A loop lysine, able to pair with two acidic side chains at once, marks this site on the Staphylococcus ribosomal large subunit pseudouridine synthase D. Elsewhere the site offers exposed backbone and a nonpolar patch of methionine, valine and leucine.

The target sequence, possibly one domain of the protein: METYEFNITDKEQTGMRVDKLLPELNSDWSRNQIQDWIKAGLVVANDKVVKSNYKVKLNDHIVSLKKKWLKLIFYLKI

The starting design, an 83-residue minibinder: SPLESMSTEELARQVLRDFNELERALAAIGDPDFGPLLRNVRRAKRAFLRIPDEFFDSPEGREALIEHIEMLRFMIRAARNTQ

Co-folded model of the target and the binder:
Amino acid sequence: METYEFNITDKEQTGMRVDKLLPELNSDWSRNQIQDWIKAGLVVANDKVVKSNYKVKLNDHIVSLKKKWLKLIFYLKI
Amino acid sequence: SPLESMSTEELARQVLRDFNELERALAAIGDPDFGPLLRNVRRAKRAFLRIPDEFFDSPEGREALIEHIEMLRFMIRAARNTQ
């Protein structure tokens, strides 16, 4: 299983909504895609499921499943 | 890996067990904000149950089962930590 992992070490990132921050970290990601991933339970902070309005904190460990896994979820949801 | 040694039939049964475990873990959070996720998981389980068994007899179908088990286990761990 492949994941994207981010550690929040920049004070300027703290307090940002996770659904706004993640698209800024990877230009291939839209806010709508991130919101869909969060609704599907594919994004966690400190090993806990996040809501789209979660505001990141200093030293948060954010993990998201890579785009490849989203294709498999779509396949099985049909 | 242990999953790669399982039969396709065993993998399909494991996917179903993992769906059921995820449903239970999400329900145990007790937060209505996770209701849409729980409903989506239930819908995905129902869709999985309608896929004909012969679809999984290909290398691609078998790989999809393994990858889905890994995804479900990731989600189960996260749901348990959110309780």

All structures and effects described here come from computational prediction, not measurement. At the start, a binder loop meets the target's Lys51, while the binder's second and fourth helices supply most other contacts. Each round mutates the current lead, initially the starting design.

Round 1 tries F48L+N81Y+T82D. On the binder's fourth helix, Asn81 and Thr82 hydrogen-bond to the backbone of target Asp47 and Val49, respectively, while Phe48 on the second helix grazes target Leu76. The variant ranks far worse, and no reliable complex is predicted. Disruption of the two hydrogen bonds is a plausible cause, although the three mutations cannot be judged separately.

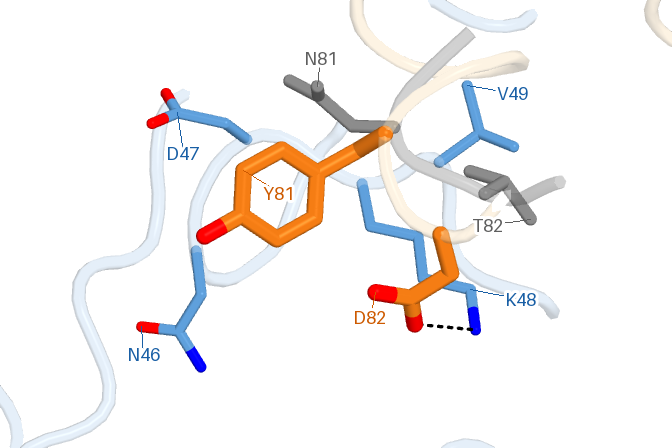
N81Y and T82D beside target Asn46, Asp47, Lys48 and Val49, with old side chains gray, new ones orange and target residues blue. These views use one predicted model apiece and draw its polar contacts as dashes; a bond that most other predictions lack is treated as absent in the text.

In round 2, D31S+A47V+E70D alters the binder's Asp31, salt-bridged to target Lys51; Ala47, resting against target Lys77; and Glu70, hydrogen-bonded to the backbone of target Met1. Predicted affinity falls. Ser31 and Val47 have no lasting partners, and Asp70 scarcely reaches Met1. Removing one charge and shortening the reach of another may both contribute.

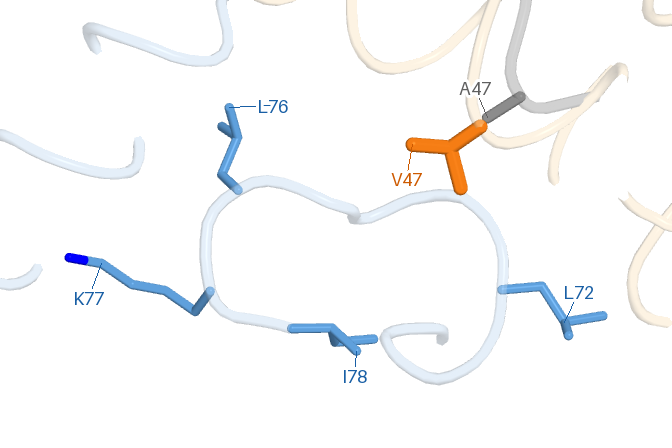
A47V with target Leu72, Leu76, Lys77 and Ile78.

Round 3, H68L+E70Q, replaces binder His68, which lies against target Leu76, and again changes the glutamate bonded to target Met1. The ranking is essentially unchanged, so the current lead stays. Leu68 contacts target Leu72, and Gln70 stays against Met1 without the hydrogen bond. That bond may be dispensable here, unless the leucine compensates for it.

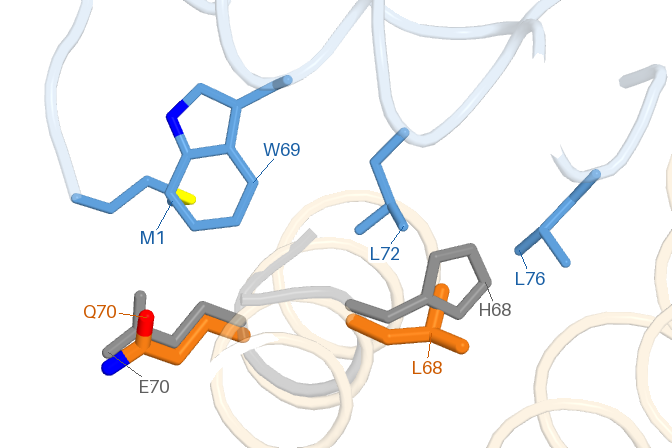
H68L and E70Q with target Met1, Trp69, Leu72 and Leu76.

Round 4 brings D31I+E67Q, changing one partner of target Lys51 along with binder Glu67, which leans on target Trp69 and Leu72. The result is a poorer predicted binder. Ile31 makes no persistent contact and Gln67 only brushes Trp69, although binder Ala44 and Ala64 now meet target Phe74 and Leu72. These small nonpolar contacts apparently cannot repay the lost salt bridge and packing.

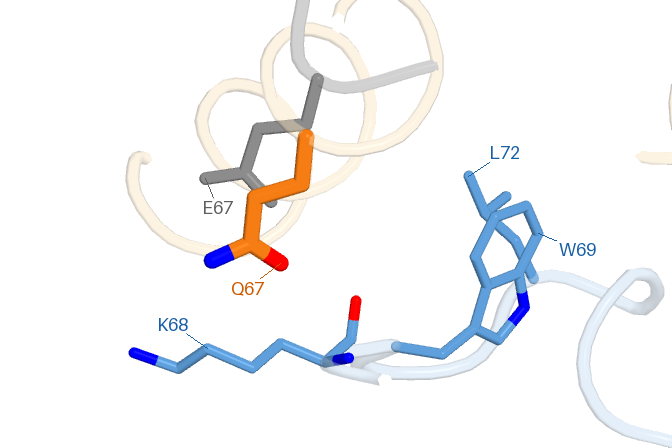
E67Q beside target Lys68, Trp69 and Leu72.

In round 5, D33P+A44V replaces binder Asp33, the other salt-bridge partner of target Lys51, and Ala44, which lightly touches target Leu76. The pair is predicted to destabilize the complex severely, leaving the binder's placement uncertain. Proline removes a charge and restricts the loop backbone, while branched valine suits a helix less well than alanine. Either could be responsible.

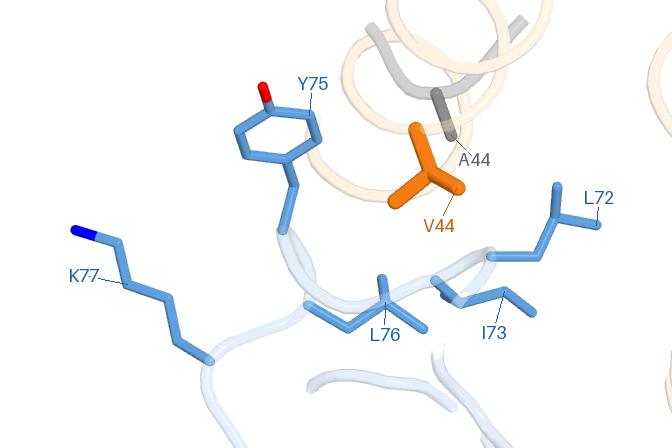
A44V with target Leu72, Ile73, Tyr75, Leu76 and Lys77.

Round 6 combines F34L+N40Q+H68F. Binder Phe34 rests on target Val49 and Lys51, Asn40 skims target Lys39, and His68 meets target Leu76. This design ranks worse. Phe68 preserves the Leu76 contact and Gln40 makes only glancing ones, while Leu34 retains just a light touch on Val49. The contacts point toward the missing ring at position 34, whose broad face can cover both a valine and a lysine's hydrocarbon stem.

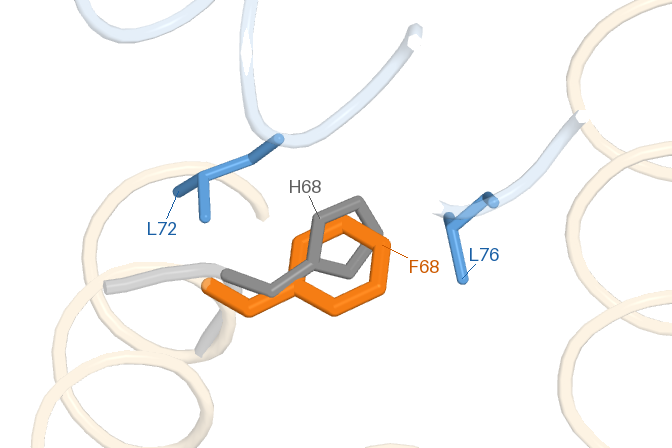
H68F beside target Leu72 and Leu76.

Round 7 introduces D33E+H68A+T82S at binder positions that engage target Lys51, Leu76 and the Val49 backbone, respectively. Predicted affinity holds about level, and the mutations are not kept. Glu33 maintains the salt bridge and Ser82 the hydrogen bond, while Ala68 loses contact. Binder Phe34 also gains target Val50, and Asn40 bonds to the backbone of target Lys39. Preserving the carboxylate and hydroxyl probably explains much of the tolerance.

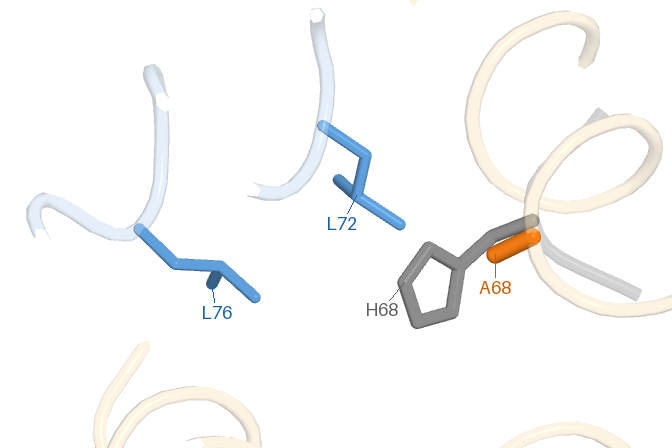
H68A with target Leu72 and Leu76.

Round 8 tests A64Y+F74K. Binder Ala64 is in marginal contact with target Leu72, whereas binder Phe74 sits among target Met1, Val44, Val63 and Leu65. Predicted affinity falls sharply, and no dependable binding arrangement emerges. Burying a charged lysine in this nonpolar patch would be costly, though the bulk added at position 64 may also interfere.

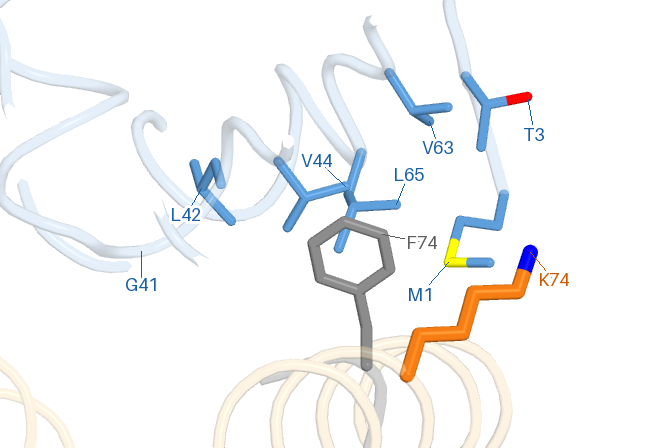
F74K with target residues including Met1, Val44, Val63 and Leu65.

In round 9, F55Y+F74Y+A79K changes the same ring in the nonpolar patch, together with binder Phe55, which contacts target Tyr75, and Ala79, which grazes target Val49. The variant is a far poorer predicted binder and cannot be placed with confidence. The patch may have no room or partner for a tyrosine hydroxyl, but the accompanying mutations prevent a firm conclusion.

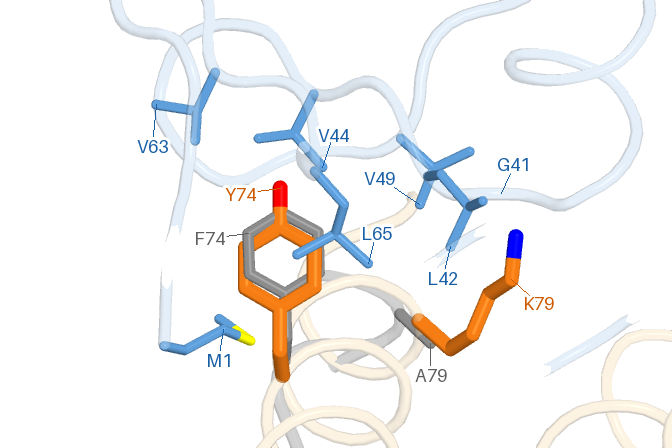
F74Y and A79K with target residues including Met1, Val44, Val49, Val63 and Leu65.

Round 10, F34S+E67D, shortens two binder side chains, the ring on target Val49 and Lys51 and the glutamate on target Trp69 and Leu72. It ranks worse than the current lead. Neither replacement holds a contact, and binder Asp31 loses its salt bridge to Lys51. This indirect loss suggests that the ring helps position the acidic loop.

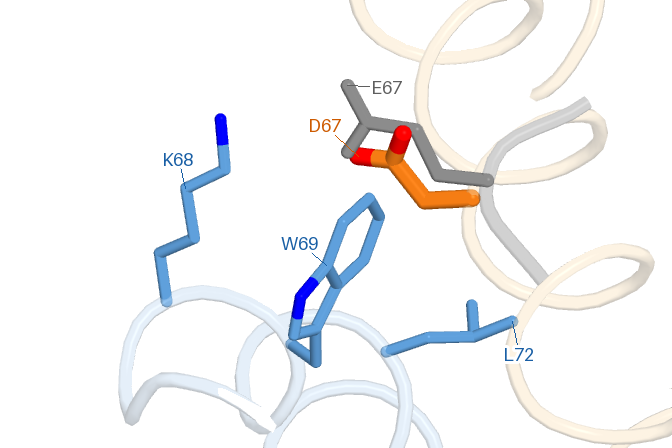
E67D beside target Lys68, Trp69 and Leu72.

Round 11 applies L37Q+R50A to the binder's second helix, where Leu37 lies against target Ala40 and Gly41 and Arg50 has no regular target partner. The variant ranks better and becomes the current lead. Gln37 hydrogen-bonds to the backbone of target Ile38 and Val50 and rests against Lys39. The binder shifts, bringing its Pro36 onto target Lys39 and its Asn40 onto target Ala40, while its Glu67 leaves target Trp69. An amide can both donate and accept hydrogen bonds, so it likely suits this exposed backbone better than leucine does. A contribution from R50A remains possible.

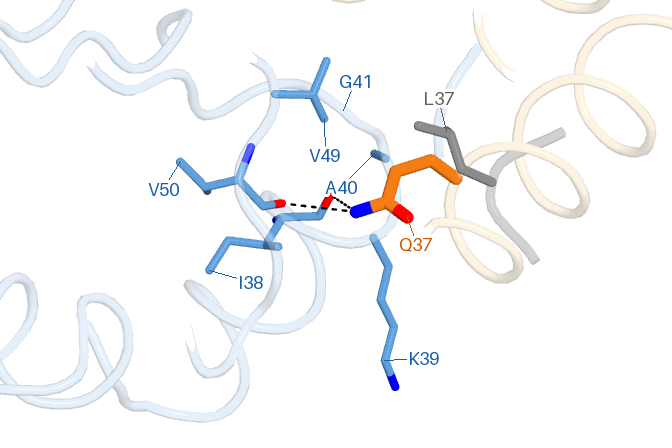
L37Q with target Ile38, Lys39, Ala40, Gly41, Val49 and Val50.

Round 12 tries F34Y+I51V+F55I. Binder Phe34 still covers target Val49 and Lys51, and in the shifted arrangement binder Ile51 and Phe55 both touch the target's Phe74. Predicted affinity rises, and all three mutations carry forward. Tyr34 keeps the ring's packing and adds a hydrogen bond to the Val49 backbone, while Val51 and Ile55 make no sustained contact. The added bond is the most visible explanation, although its effect is not isolated.

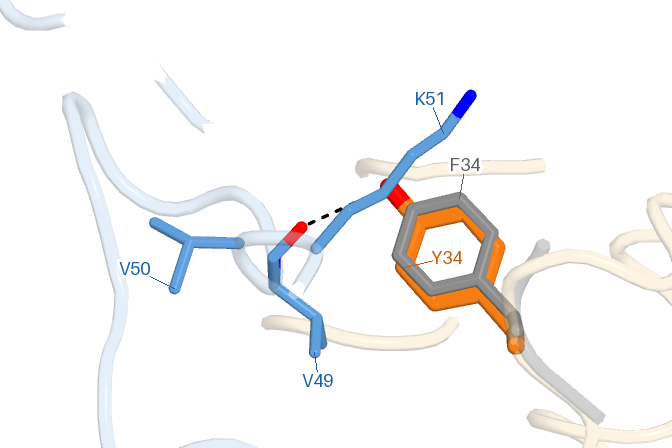
F34Y beside target Val49, Val50 and Lys51.

In round 13, A47E+M75I changes binder Ala47, now without a stable contact, and Met75, which spans target Gly41, Leu42 and Leu65. The design ranks about the same and is set aside. Glu47 brushes target Lys77, and Ile75 keeps Gly41 and Leu42 but misses Leu65. Binder Met71 gains target Leu42, while binder Pro36, Asn40 and Phe74 lose some packing. The contacts do not make clear why these losses cost so little.

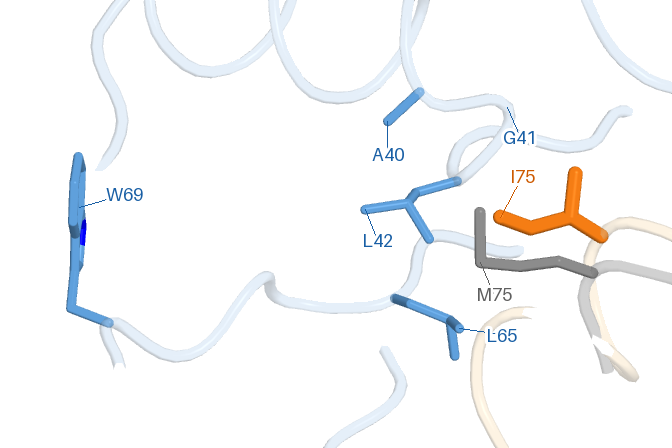
M75I with target Ala40, Gly41, Leu42, Leu65 and Trp69.

Round 14, D33S+E70Q, neutralizes two binder acids, one paired with target Lys51 and the other bonded to the backbone of target Met1. The combination is predicted to destabilize the complex. Ser33 trades the salt bridge for a hydrogen bond, Gln70 merely lies against Met1, and binder Glu67 picks up target Lys68. Since E70Q was tolerated in round 3, the lost charge at position 33 is the likelier cause, though that comparison predates the binder's shift.

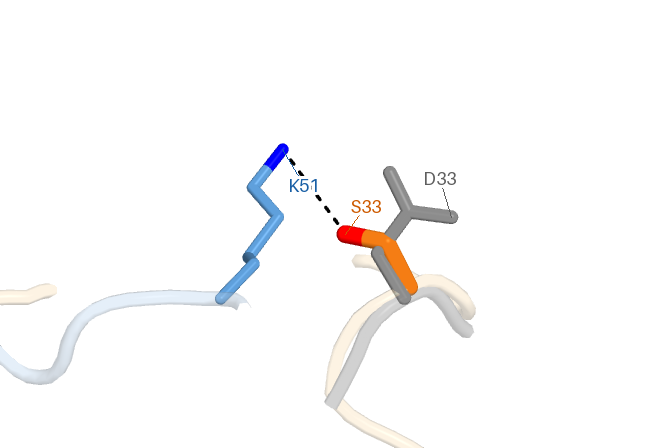
D33S beside target Lys51.

Round 15 introduces Y34F+A44G. Binder Tyr34 bonds to the backbone of target Val49 and lies over Val49 and Lys51, while binder Ala44 has no consistent partner. Predicted affinity falls. Phe34 keeps the packing but loses the bond, and binder Met75 slips off target Leu65. This supports a role for the tyrosine hydroxyl, with the caveat that glycine may also loosen the second helix.

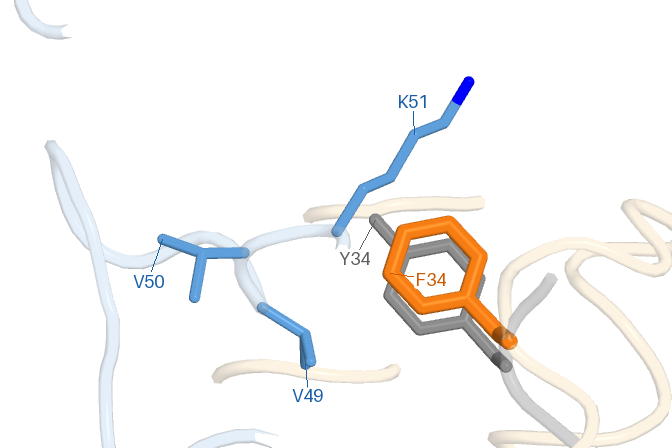
Y34F with target Val49, Val50 and Lys51.

In round 16, N40D+F74I replaces binder Asn40, which contacts target Ala40, and the ring seated on target Met1, Val44, Val63 and Leu65. The variant ranks far worse, with no trustworthy model of the complex. Isoleucine is nonpolar but may lack the reach and flat shape needed to fill the patch. The new charge at position 40 could also be unfavorable.

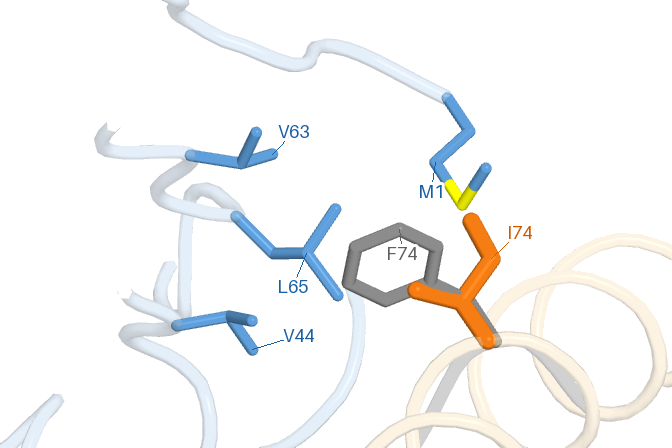
F74I among target Met1, Val44, Val63 and Leu65.

Round 17 tests E70F+M71F. Binder Glu70 bonds to the backbone of target Met1, and its neighbor Met71 lies against target Met1 and Leu65. The result is a much poorer predicted binder. Phe70 loses the hydrogen bond and hardly meets Met1, while Phe71 keeps both partners. The lost bond alone seems insufficient, given round 3. Adjacent rigid rings may fit poorly where flexible chains could adapt, but the contacts do not establish this.

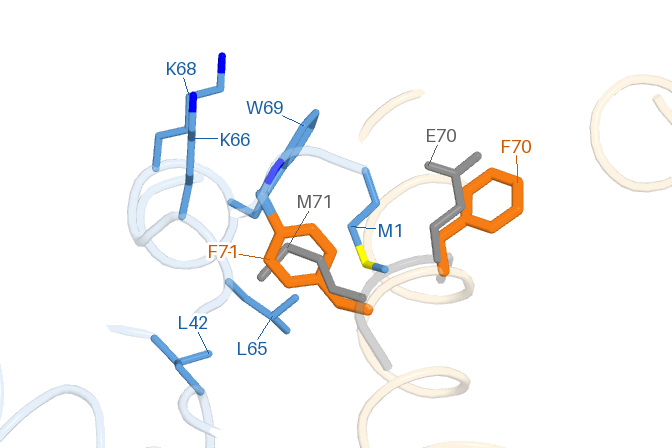
E70F and M71F with target Met1, Leu42, Leu65, Lys66, Lys68 and Trp69.

The best design overall is the lead from round 12, carrying F34Y+L37Q+R50A+I51V+F55I. It ranks far better than the starting design, and its interface is predicted with confidence.

Its sequence: SPLESMSTEELARQVLRDFNELERALAAIGDPDYGPQLRNVRRAKRAFLAVPDEIFDSPEGREALIEHIEMLRFMIRAARNTQ

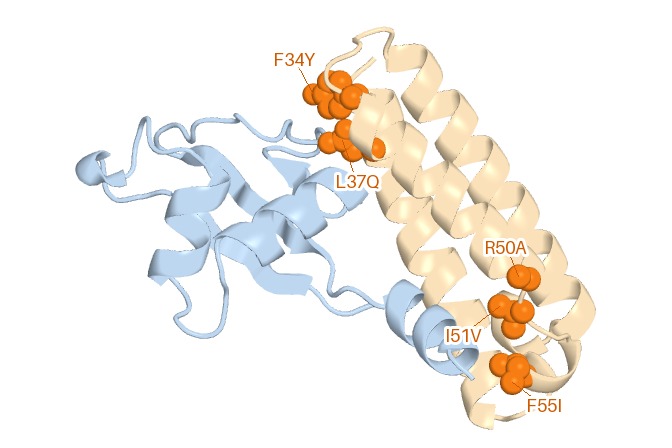
The whole final complex, with the target pale blue, the binder pale orange and side chains that differ from the start as orange spheres.

Against this target, the predictions favor a binder that combines charge pairing, backbone hydrogen bonds and a fitted nonpolar contact. Target Lys51 is best met by acids at binder positions 31 and 33, with glutamate apparently acceptable at 33. The exposed target backbone favors polar groups within bonding reach: binder Tyr34 for Val49, Gln37 for Ile38 and Val50, Asn81 for Asp47, and a threonine or serine at 82 for Val49. The patch of target Met1, Val44, Val63 and Leu65 favors phenylalanine at binder position 74, supported by nonpolar side chains such as methionine at 71 and 75.

The predictions argue against neutralizing the binder's acidic loop, putting proline at 33, removing the ring at 34, replacing Phe74, or placing aromatic rings at both 70 and 71. Each of these preferences is inferred from mutations made in combination, so the best supported are those that recur across rounds: the acids beside target Lys51 and the rings at binder positions 34 and 74.